Target, the bacterial medium/long-chain acyl-CoA thioesterase YigI: MGDFDIREQIQASLDASPFAVFCGFRAEEADKAAGRLVLRMPMRPDMERLADSGQMHGGPIACLIDTAGCYAATLVLGHGVPTINFRTDYLRPVIDSGLTAVAVVRRAGRTVTVADVDVFDDRERLVATGRATFGSRAG

Starting design, a 70-residue minibinder: NITIEELKKNESFKESLEGMFKSIANQPGREEARLRLVEQWGKLAAKRGVDSPEDQAEYRAWARELLDAQ

A model of the two together, with the target as the first chain:
């Protein structure tokens, strides 16, 4: 009897969310013991800051950070959690590139869970970073 | 591939589905929203061979029992 891959379970959760489907989020790696999730988001024309610029708007980037952190917390806790707050630092423009977010849970406490998220472009440059705080109870 | 009987006994599958049920607010009048999770886990099951209409129907009934037990 084989076990289901934890990455596939995270992807099933993303696929249940119309907003996550709209963003095109793909779980590429999931490691429960390390509290680490790698989430991919493609570039889409609807994400452009200005038409035909190739530059991604900051909004999708913030959504990626929130989602990657939240689902990394889900990996560790075994259930989904609500976001309390998060911070996004935009470090470099994103031009003609999709994004890869690496989320790592720093602490999963009884009341709050904290994750750090680093975001890289297709050239592996750090384009954004953030820290997110989630409630640890299901929600 | 697994059978429907083996699926129902798979603790990883069951626990992950139940974990997601706990995450979605139970809103009177919107009970069907949580069935979207049943749908997505059904696709996971289908990838592992639980893919006949009969097995999918049995899966959905069982998953609904898990939901109702919340």
């Amino acid at each position: 009897m084989g076990d289901f891959d934890i990455r596939e379970q995270i992807q099933a959760s993303l696929d249940a969310s119309p907003f996550a489907v709209f963003c095109g989020f793909r779980a590429e790696e999931a490691d429960k013991a390390a509290g680490r999730l790698v989430l991919r988001m493609p570039m889409r024309p609807d994400m452009e800051r200005l038409a035909d610029s190739g530059q991604m708007h900051g909004g999708p980037i913030a959504c990626l950070i929130d989602t990657a952190g939240c689902y990394a917390a889900t990996l560790v806790l075994g259930h989904g959690v609500p976001t309390i707050n998060f911070r996004t630092d935009y470090l470099r423009p994103v031009i003609d590139s999709g994004l890869t977010a690496v989320a790592v849970v720093r602490r999963a406490g009884r009341t709050v869970t904290v994750a750090d998220v680093d975001v890289f472009d297709d050239r592996e440059r750090l384009v954004a970073t953030g820290r997110a705080t989630f409630g640890s109870r299901a929600g | 591939n697994i059978t429907i009987e083996e699926l129902k006994k798979n603790e990883s599958f069951k626990e992950s589905l139940e974990g997601m049920f706990k995450s979605i607010a139970n809103q009177p009048g919107r009970e069907e929203a949580r069935l979207r999770l049943v749908e997505q886990w059904g696709k996971l099951a289908a990838k592992r061979g639980v893919d006949s209409p009969e097995d999918q129907a049995e899966y959905r009934a069982w998953a609904r029992e898990l939901l109702d037990a919340q």

The site on the target comprises its N-terminal loop, M1 to F4, and the following helix, which presents E8, Q9, A12, S13, D15 and A16. Loops at G78 to G80 and A138 to G139 border it. The binder lays its second and third helices against this surface and gathers several side chains around target F4.

All structures and outcomes here are computational predictions, untested by experiment. Each mutant carries one or two edits to the parent sequence, meaning the best binder design up to that point.

## Mutant 1: K22H and L44F

Binder K22 only grazes target A138 and G139, whereas L44, on the third helix, sits against target F4, E8, Q9 and A12. Changing them to histidine and phenylalanine is expected to hurt, and the parent sequence stands. The mutant has no reliable placement on the target. A rigid ring may crowd the space that leucine fills, although the two edits cannot be judged separately.

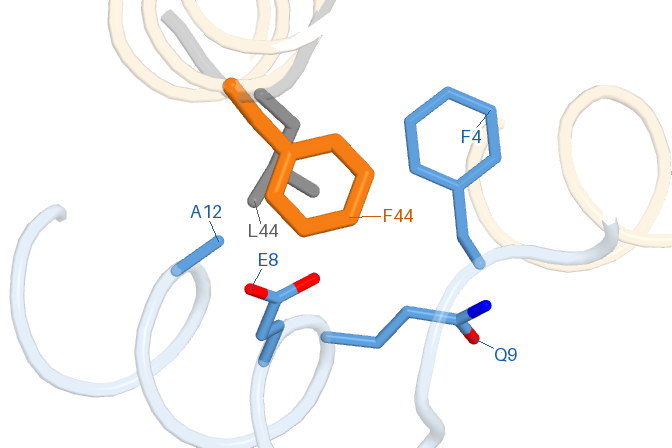
L44F overlaid on the parent's pose, with the old side chain in gray, the new one in orange, and target F4, E8, Q9 and A12 in blue. Each close-up shows one of several predicted models, with close polar atoms joined by dashes; the discussion ignores those that don't recur across predictions.

## Mutant 2: M20L and Q40N

M20L puts a branched side chain where methionine meets target S13, and Q40N shortens a glutamine lying across target A12, D15 and A16. Predicted binding is reduced, so neither edit is kept. With the modelled complex uncertain, either change could be what loosens the fit along the target helix.

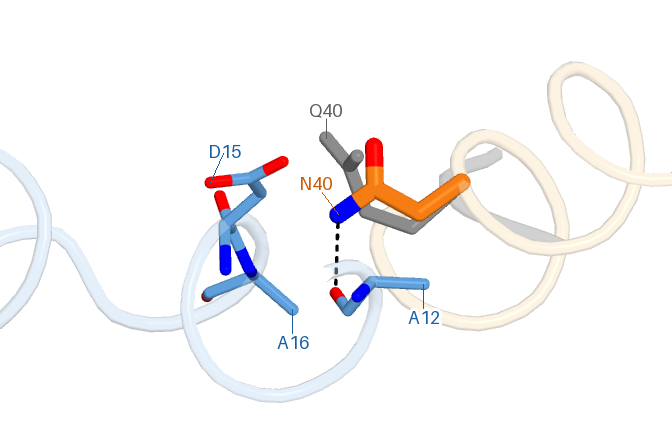
Q40N beside target A12, D15 and A16.

## Mutant 3: Q40N

Here Q40N stands alone, removing one methylene from the side chain that touches target A12, D15 and A16. The edit is predicted to destabilize the complex and is discarded. No dependable binding mode emerges. Asparagine may hold its amide at an awkward distance from the target helix, losing the packing of glutamine without offering a substitute.

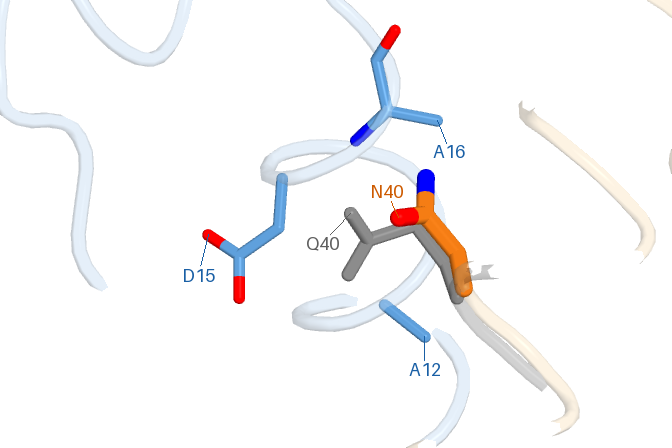
Q40N superimposed on the parent's pose, near target A12, D15 and A16.

## Mutant 4: F13M and R36F

Binder F13 rests on target F4, and binder R36 just reaches target A16. With methionine and phenylalanine in their places, the mutant is expected to be a weaker binder and is set aside. Its contacts cannot be assigned with confidence. Loss of an aromatic partner for target F4 is a plausible cause, but the new ring at position 36 may also contribute.

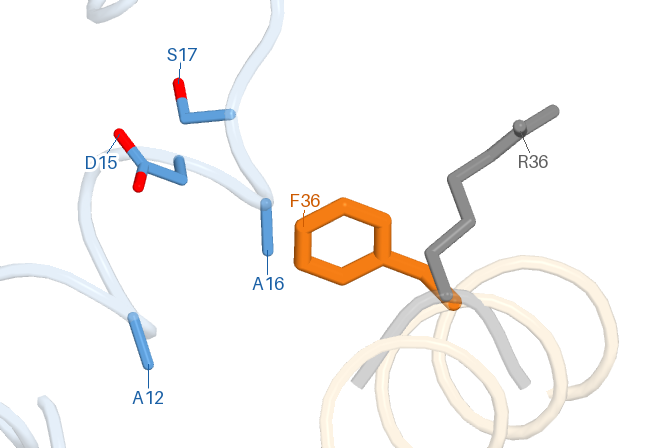
R36F laid onto the parent's pose, with target A12, D15, A16 and S17.

## Mutant 5: L44T

Threonine replaces the binder leucine nestled among target F4, E8, Q9 and A12. This edit is predicted to diminish binding, and L44 stays. The mutant finds no convincing position on the target. Being shorter, partly polar and less suited to a helix, threonine probably fills this central space poorly.

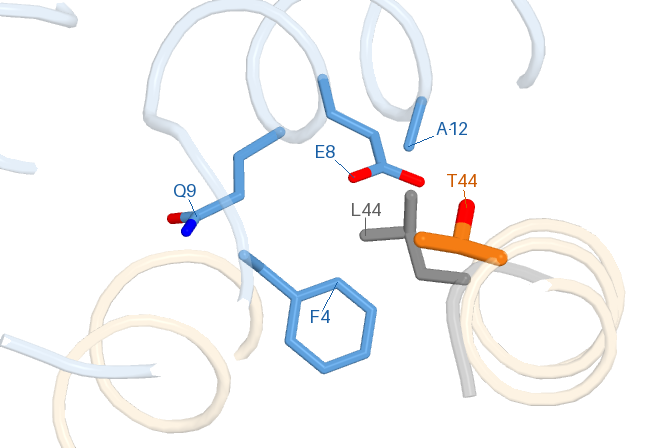
L44T among target F4, E8, Q9 and A12.

## Mutant 6: W41F and R48H

Both edits fall on the binder's third helix, where W41 contacts target A12 and S13, and R48 touches target F4 while hydrogen bonding to the backbone of D3. Predicted binding is greatly improved, and this mutant becomes the parent sequence.

The smaller F41 keeps the contact with target A12. H48 still meets target F4 and now hydrogen bonds to E8, while binder L37 gains a contact with target A16. Two less bulky side chains may let the helices settle together, though this comparison cannot divide the credit.

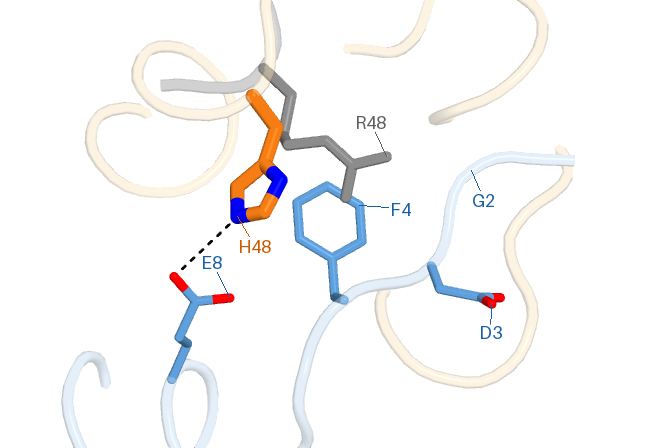
R48H with target G2, D3, F4 and E8.

## Mutant 7: N10F and Q40S

In the new parent sequence, loop residue N10 touches target F4, and Q40 still spans target A12, D15 and A16. Substituting phenylalanine and serine is predicted to boost binding, and both edits are carried forward.

F10 lies along target M1 through F4. S40 hydrogen bonds to the backbone of target A12 while touching D15 and A16. The backbones of binder E11 and S12 also gain hydrogen bonds to target D3, and binder K22 meets target A138. Broader coverage of the target's N-terminus, a well-placed hydroxyl, or both could explain the gain.

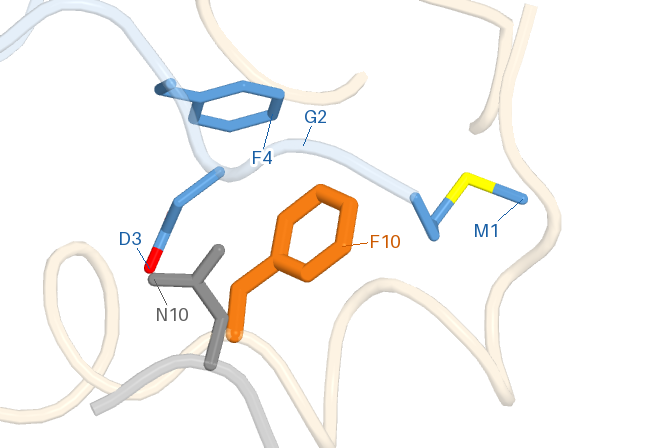
N10F alongside target M1, G2, D3 and F4.

## Mutant 8: F41W

This edit restores tryptophan at position 41, where phenylalanine contacts target A12. The reversal is expected to hurt, so F41 remains. Tryptophan also reaches target A12, but the backbone hydrogen bond from binder E11 to target D3 disappears. The larger ring may shift the binder, which suggests that W41F contributes to the gain in mutant 6.

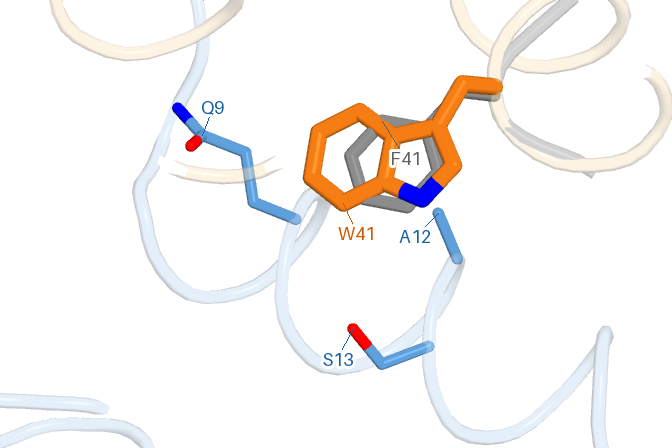
F41W facing target Q9, A12 and S13.

## Mutant 9: S12Q and R36Y

Binder S12 lies against target D3, hydrogen bonds to it through its own backbone, and also bonds to target Q9. Binder R36 now touches target P18. Replacing them with glutamine and tyrosine is predicted to destabilize the complex severely, and both edits are dropped. No trustworthy arrangement is obtained. Glutamine may be too long for the space beside the target loop, but the tyrosine could equally be responsible.

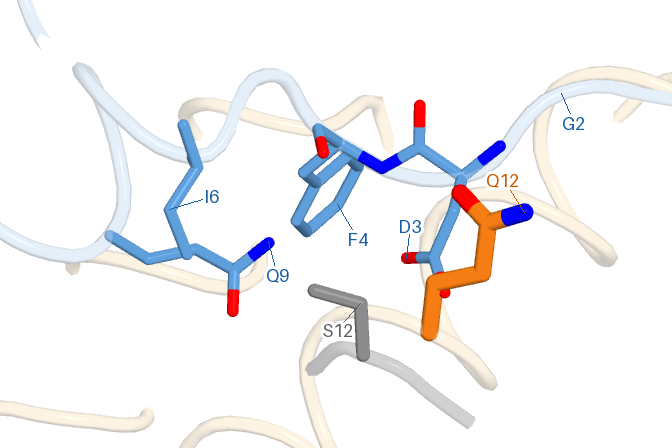
S12Q overlaid on the parent's pose, with target G2, D3, F4, I6 and Q9.

## Mutant 10: S12N and F41I

Asparagine replaces the serine bonded to target D3 and Q9, and isoleucine replaces the ring on target A12. This mutant is expected to be a weaker binder, leaving the parent sequence in place.

N12 contacts target D3 and F4 and hydrogen bonds to the F4 backbone, and I41 still touches target A12. However, binder E11, S16 and L37 lose, respectively, a hydrogen bond to target D3, packing against Q9 and packing against A16. Either edit might alter how the helices sit.

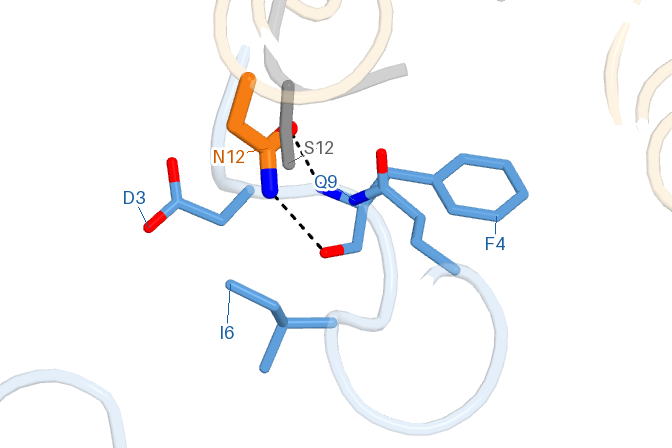
S12N near target D3, F4, I6 and Q9.

## Mutant 11: S12N

The same serine, partner to target D3 and Q9, now becomes asparagine with F41 retained. The edit is expected to help, and it enters the parent sequence.

N12 again touches target D3 and F4 and bonds to the F4 backbone, and binder F41 gains a contact with target Q9. These interactions apparently outweigh the loss of the binder's E11 hydrogen bond and S16 packing. Since mutant 10 differs only by F41I, isoleucine is the likely liability there, perhaps because it lacks the reach of a flat ring.

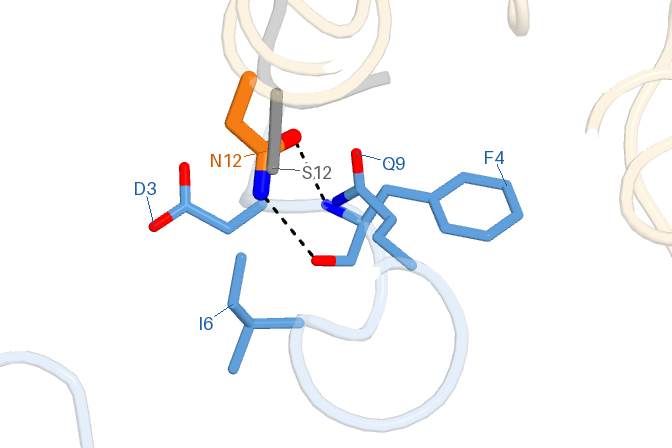
S12N as a single edit, with target D3, F4, I6 and Q9.

## Mutant 12: F41Q

Binder F41, now resting on target Q9 and A12, is exchanged for glutamine. Predicted binding is sharply reduced, and the edit is rejected. The binder can no longer be placed with confidence. A flexible, polar amide is probably a poor cover for the methyl group of target A12.

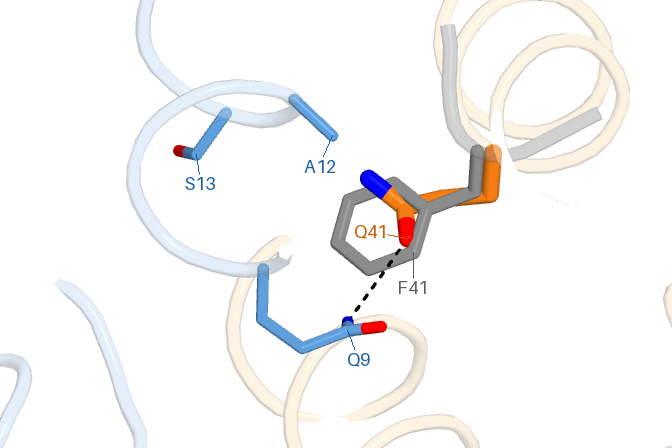
F41Q opposite target Q9, A12 and S13.

## Mutant 13: F10D and N12Q

Binder F10 covers target M1 through F4, and binder N12 holds the backbone of target F4. Changing them to aspartate and glutamine is predicted to diminish binding greatly, so neither is adopted.

D10 touches target F4 and hydrogen bonds to the D3 backbone, but Q12 merely brushes the target. Although binder S16 regains packing against target Q9, binder K9 leaves target M1, F41 leaves target Q9, and K47 loses its salt bridge to target E8. Both edits plausibly loosen the hold on the N-terminal loop.

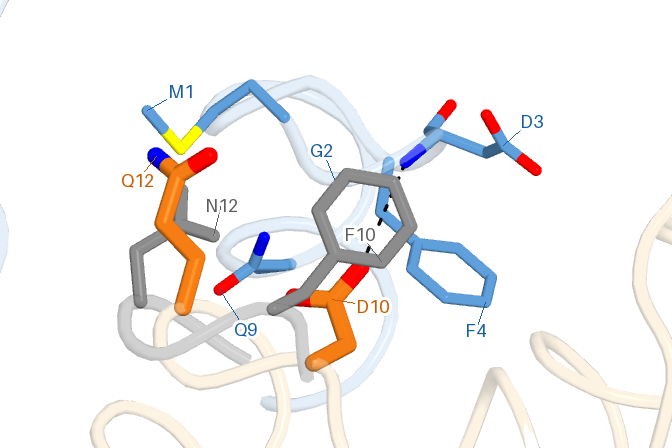
F10D and N12Q with target M1, G2, D3, F4 and Q9.

## Mutant 14: F13H

Histidine offers a smaller, polar ring where binder F13 meets target F4. The edit is expected to hurt badly, and F13 is retained.

H13 still touches target F4 and forms hydrogen bonds with D3 and Q9, and the backbones of binder E11 and N12 bond to target D3. Yet N12 loses both its packing and its hydrogen bond with target F4, and binder F41 parts from target Q9. The added bonds seem not to repay the cost of burying a polar ring and disturbing its neighbors.

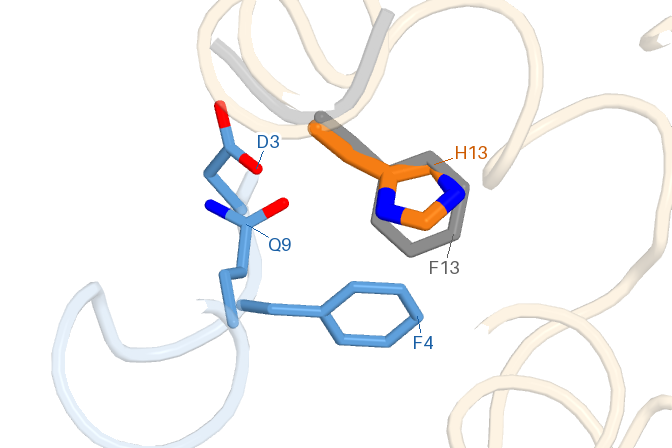
F13H beside target D3, F4 and Q9.

## Mutant 15: G19Y and K47Y

Tyrosines replace binder G19, which skims target G78, H79 and G80, and binder K47, which forms a salt bridge with target E8. The result is expected to be a much weaker binder and is not kept. Its bound geometry is uncertain. Tyrosine cannot supply the positive charge of lysine, and it may not fit where glycine sits, so either edit could account for the loss.

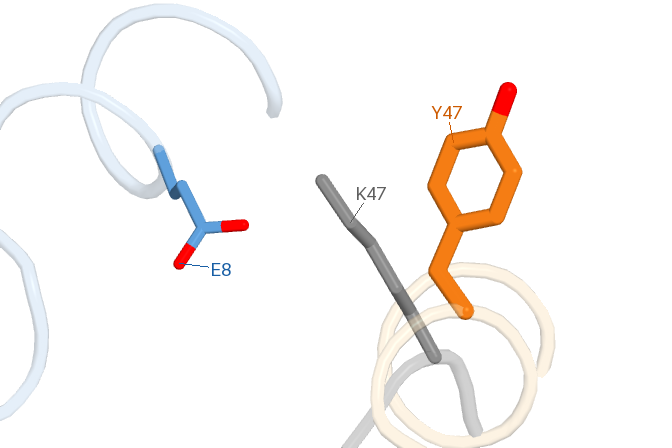
K47Y superimposed on the parent's pose, next to target E8.

## Mutant 16: E6D and F13W

E6D shortens a first-helix side chain touching target M1, and F13W enlarges the ring on target F4. Predicted binding is essentially unchanged, and the parent sequence stands. D6 keeps the contact with target M1. W13 reaches target Q9 as well as F4, while binder M20 loses target S13. Position 13 appears to accept a larger aromatic residue, though opposing effects could be cancelling.

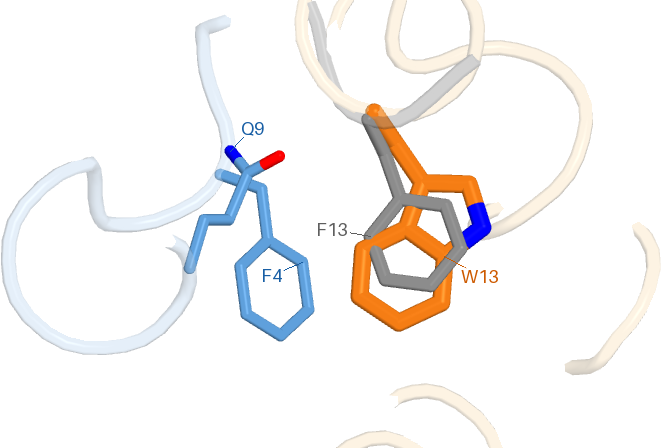
F13W with target F4 and Q9.

## Mutant 17: F13G

Glycine removes the side chain that binder F13 sets against target F4. This is predicted to destabilize the complex greatly, and the edit is discarded. No credible docked structure results. Glycine probably leaves a cavity beside target F4 and may also weaken the binder's second helix.

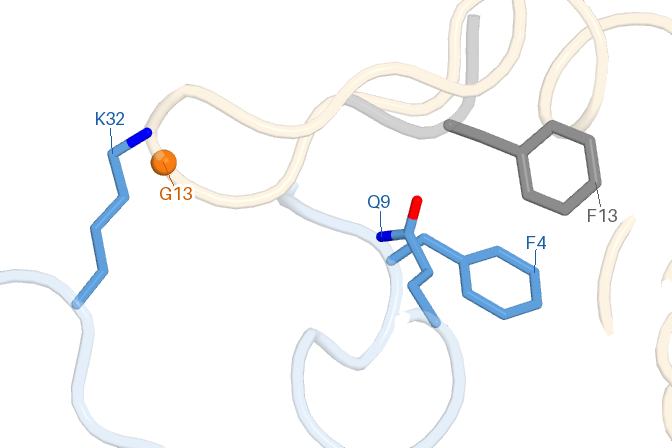
F13G laid onto the parent's pose, with target F4, Q9 and K32.

## Mutant 18: K22S

Binder K22, in only glancing contact with target A138, becomes serine. The edit is expected to make little difference, so the parent sequence keeps its lysine. S22 lightly brushes target H79 and A138, consistent with a peripheral position where neither length nor charge matters much.

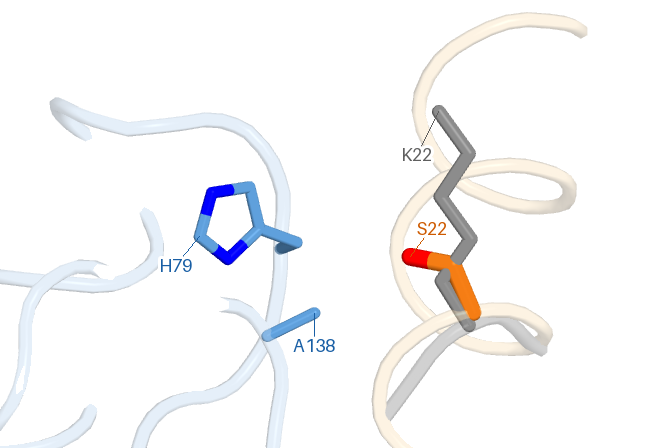
K22S near target H79 and A138.

## The resulting design and the target's preferences

The best design is mutant 11, which carries N10F, S12N, Q40S, W41F and R48H. It is expected to be a far stronger binder than the starting design, and its interface is modelled with confidence.

Final sequence: NITIEELKKFENFKESLEGMFKSIANQPGREEARLRLVESFGKLAAKHGVDSPEDQAEYRAWARELLDAQ

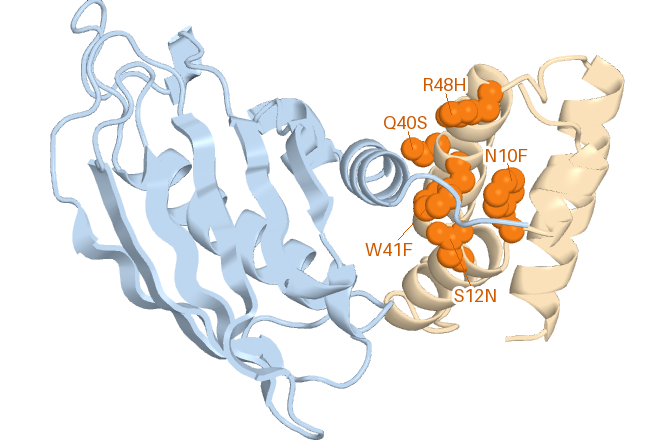
The final complex, with the target in pale blue, the binder in pale orange, and side chains that differ from the start as orange spheres.

The predictions favor a binder that encloses target F4 with largely nonpolar side chains, here L7, F10, F13 and L44, joined by H48. Binder position 13 calls for a large hydrophobic ring, with tryptophan apparently tolerated, and position 44 does better with leucine than with threonine. At position 12, asparagine is favored, probably because it reaches the backbone of target F4.

Along the target helix, the preferred residue at binder position 41 is phenylalanine, set against target Q9 and A12. Polar contacts surround this core: binder S16 with target Q9, S23 with the backbone of target G80, S40 with the backbone of target A12, and K47 and H48 with target E8. Support for F10, S40 and H48 comes only from paired edits.

The predictions argue against histidine or glycine at binder position 13, asparagine at 40, tryptophan, isoleucine or glutamine at 41, and threonine at 44. Glutamine at 12 is suspect but never tested alone, while position 22 leaves some freedom. Overall, they favor close nonpolar packing on target F4 and A12, with hydrogen bonds added where they preserve that fit.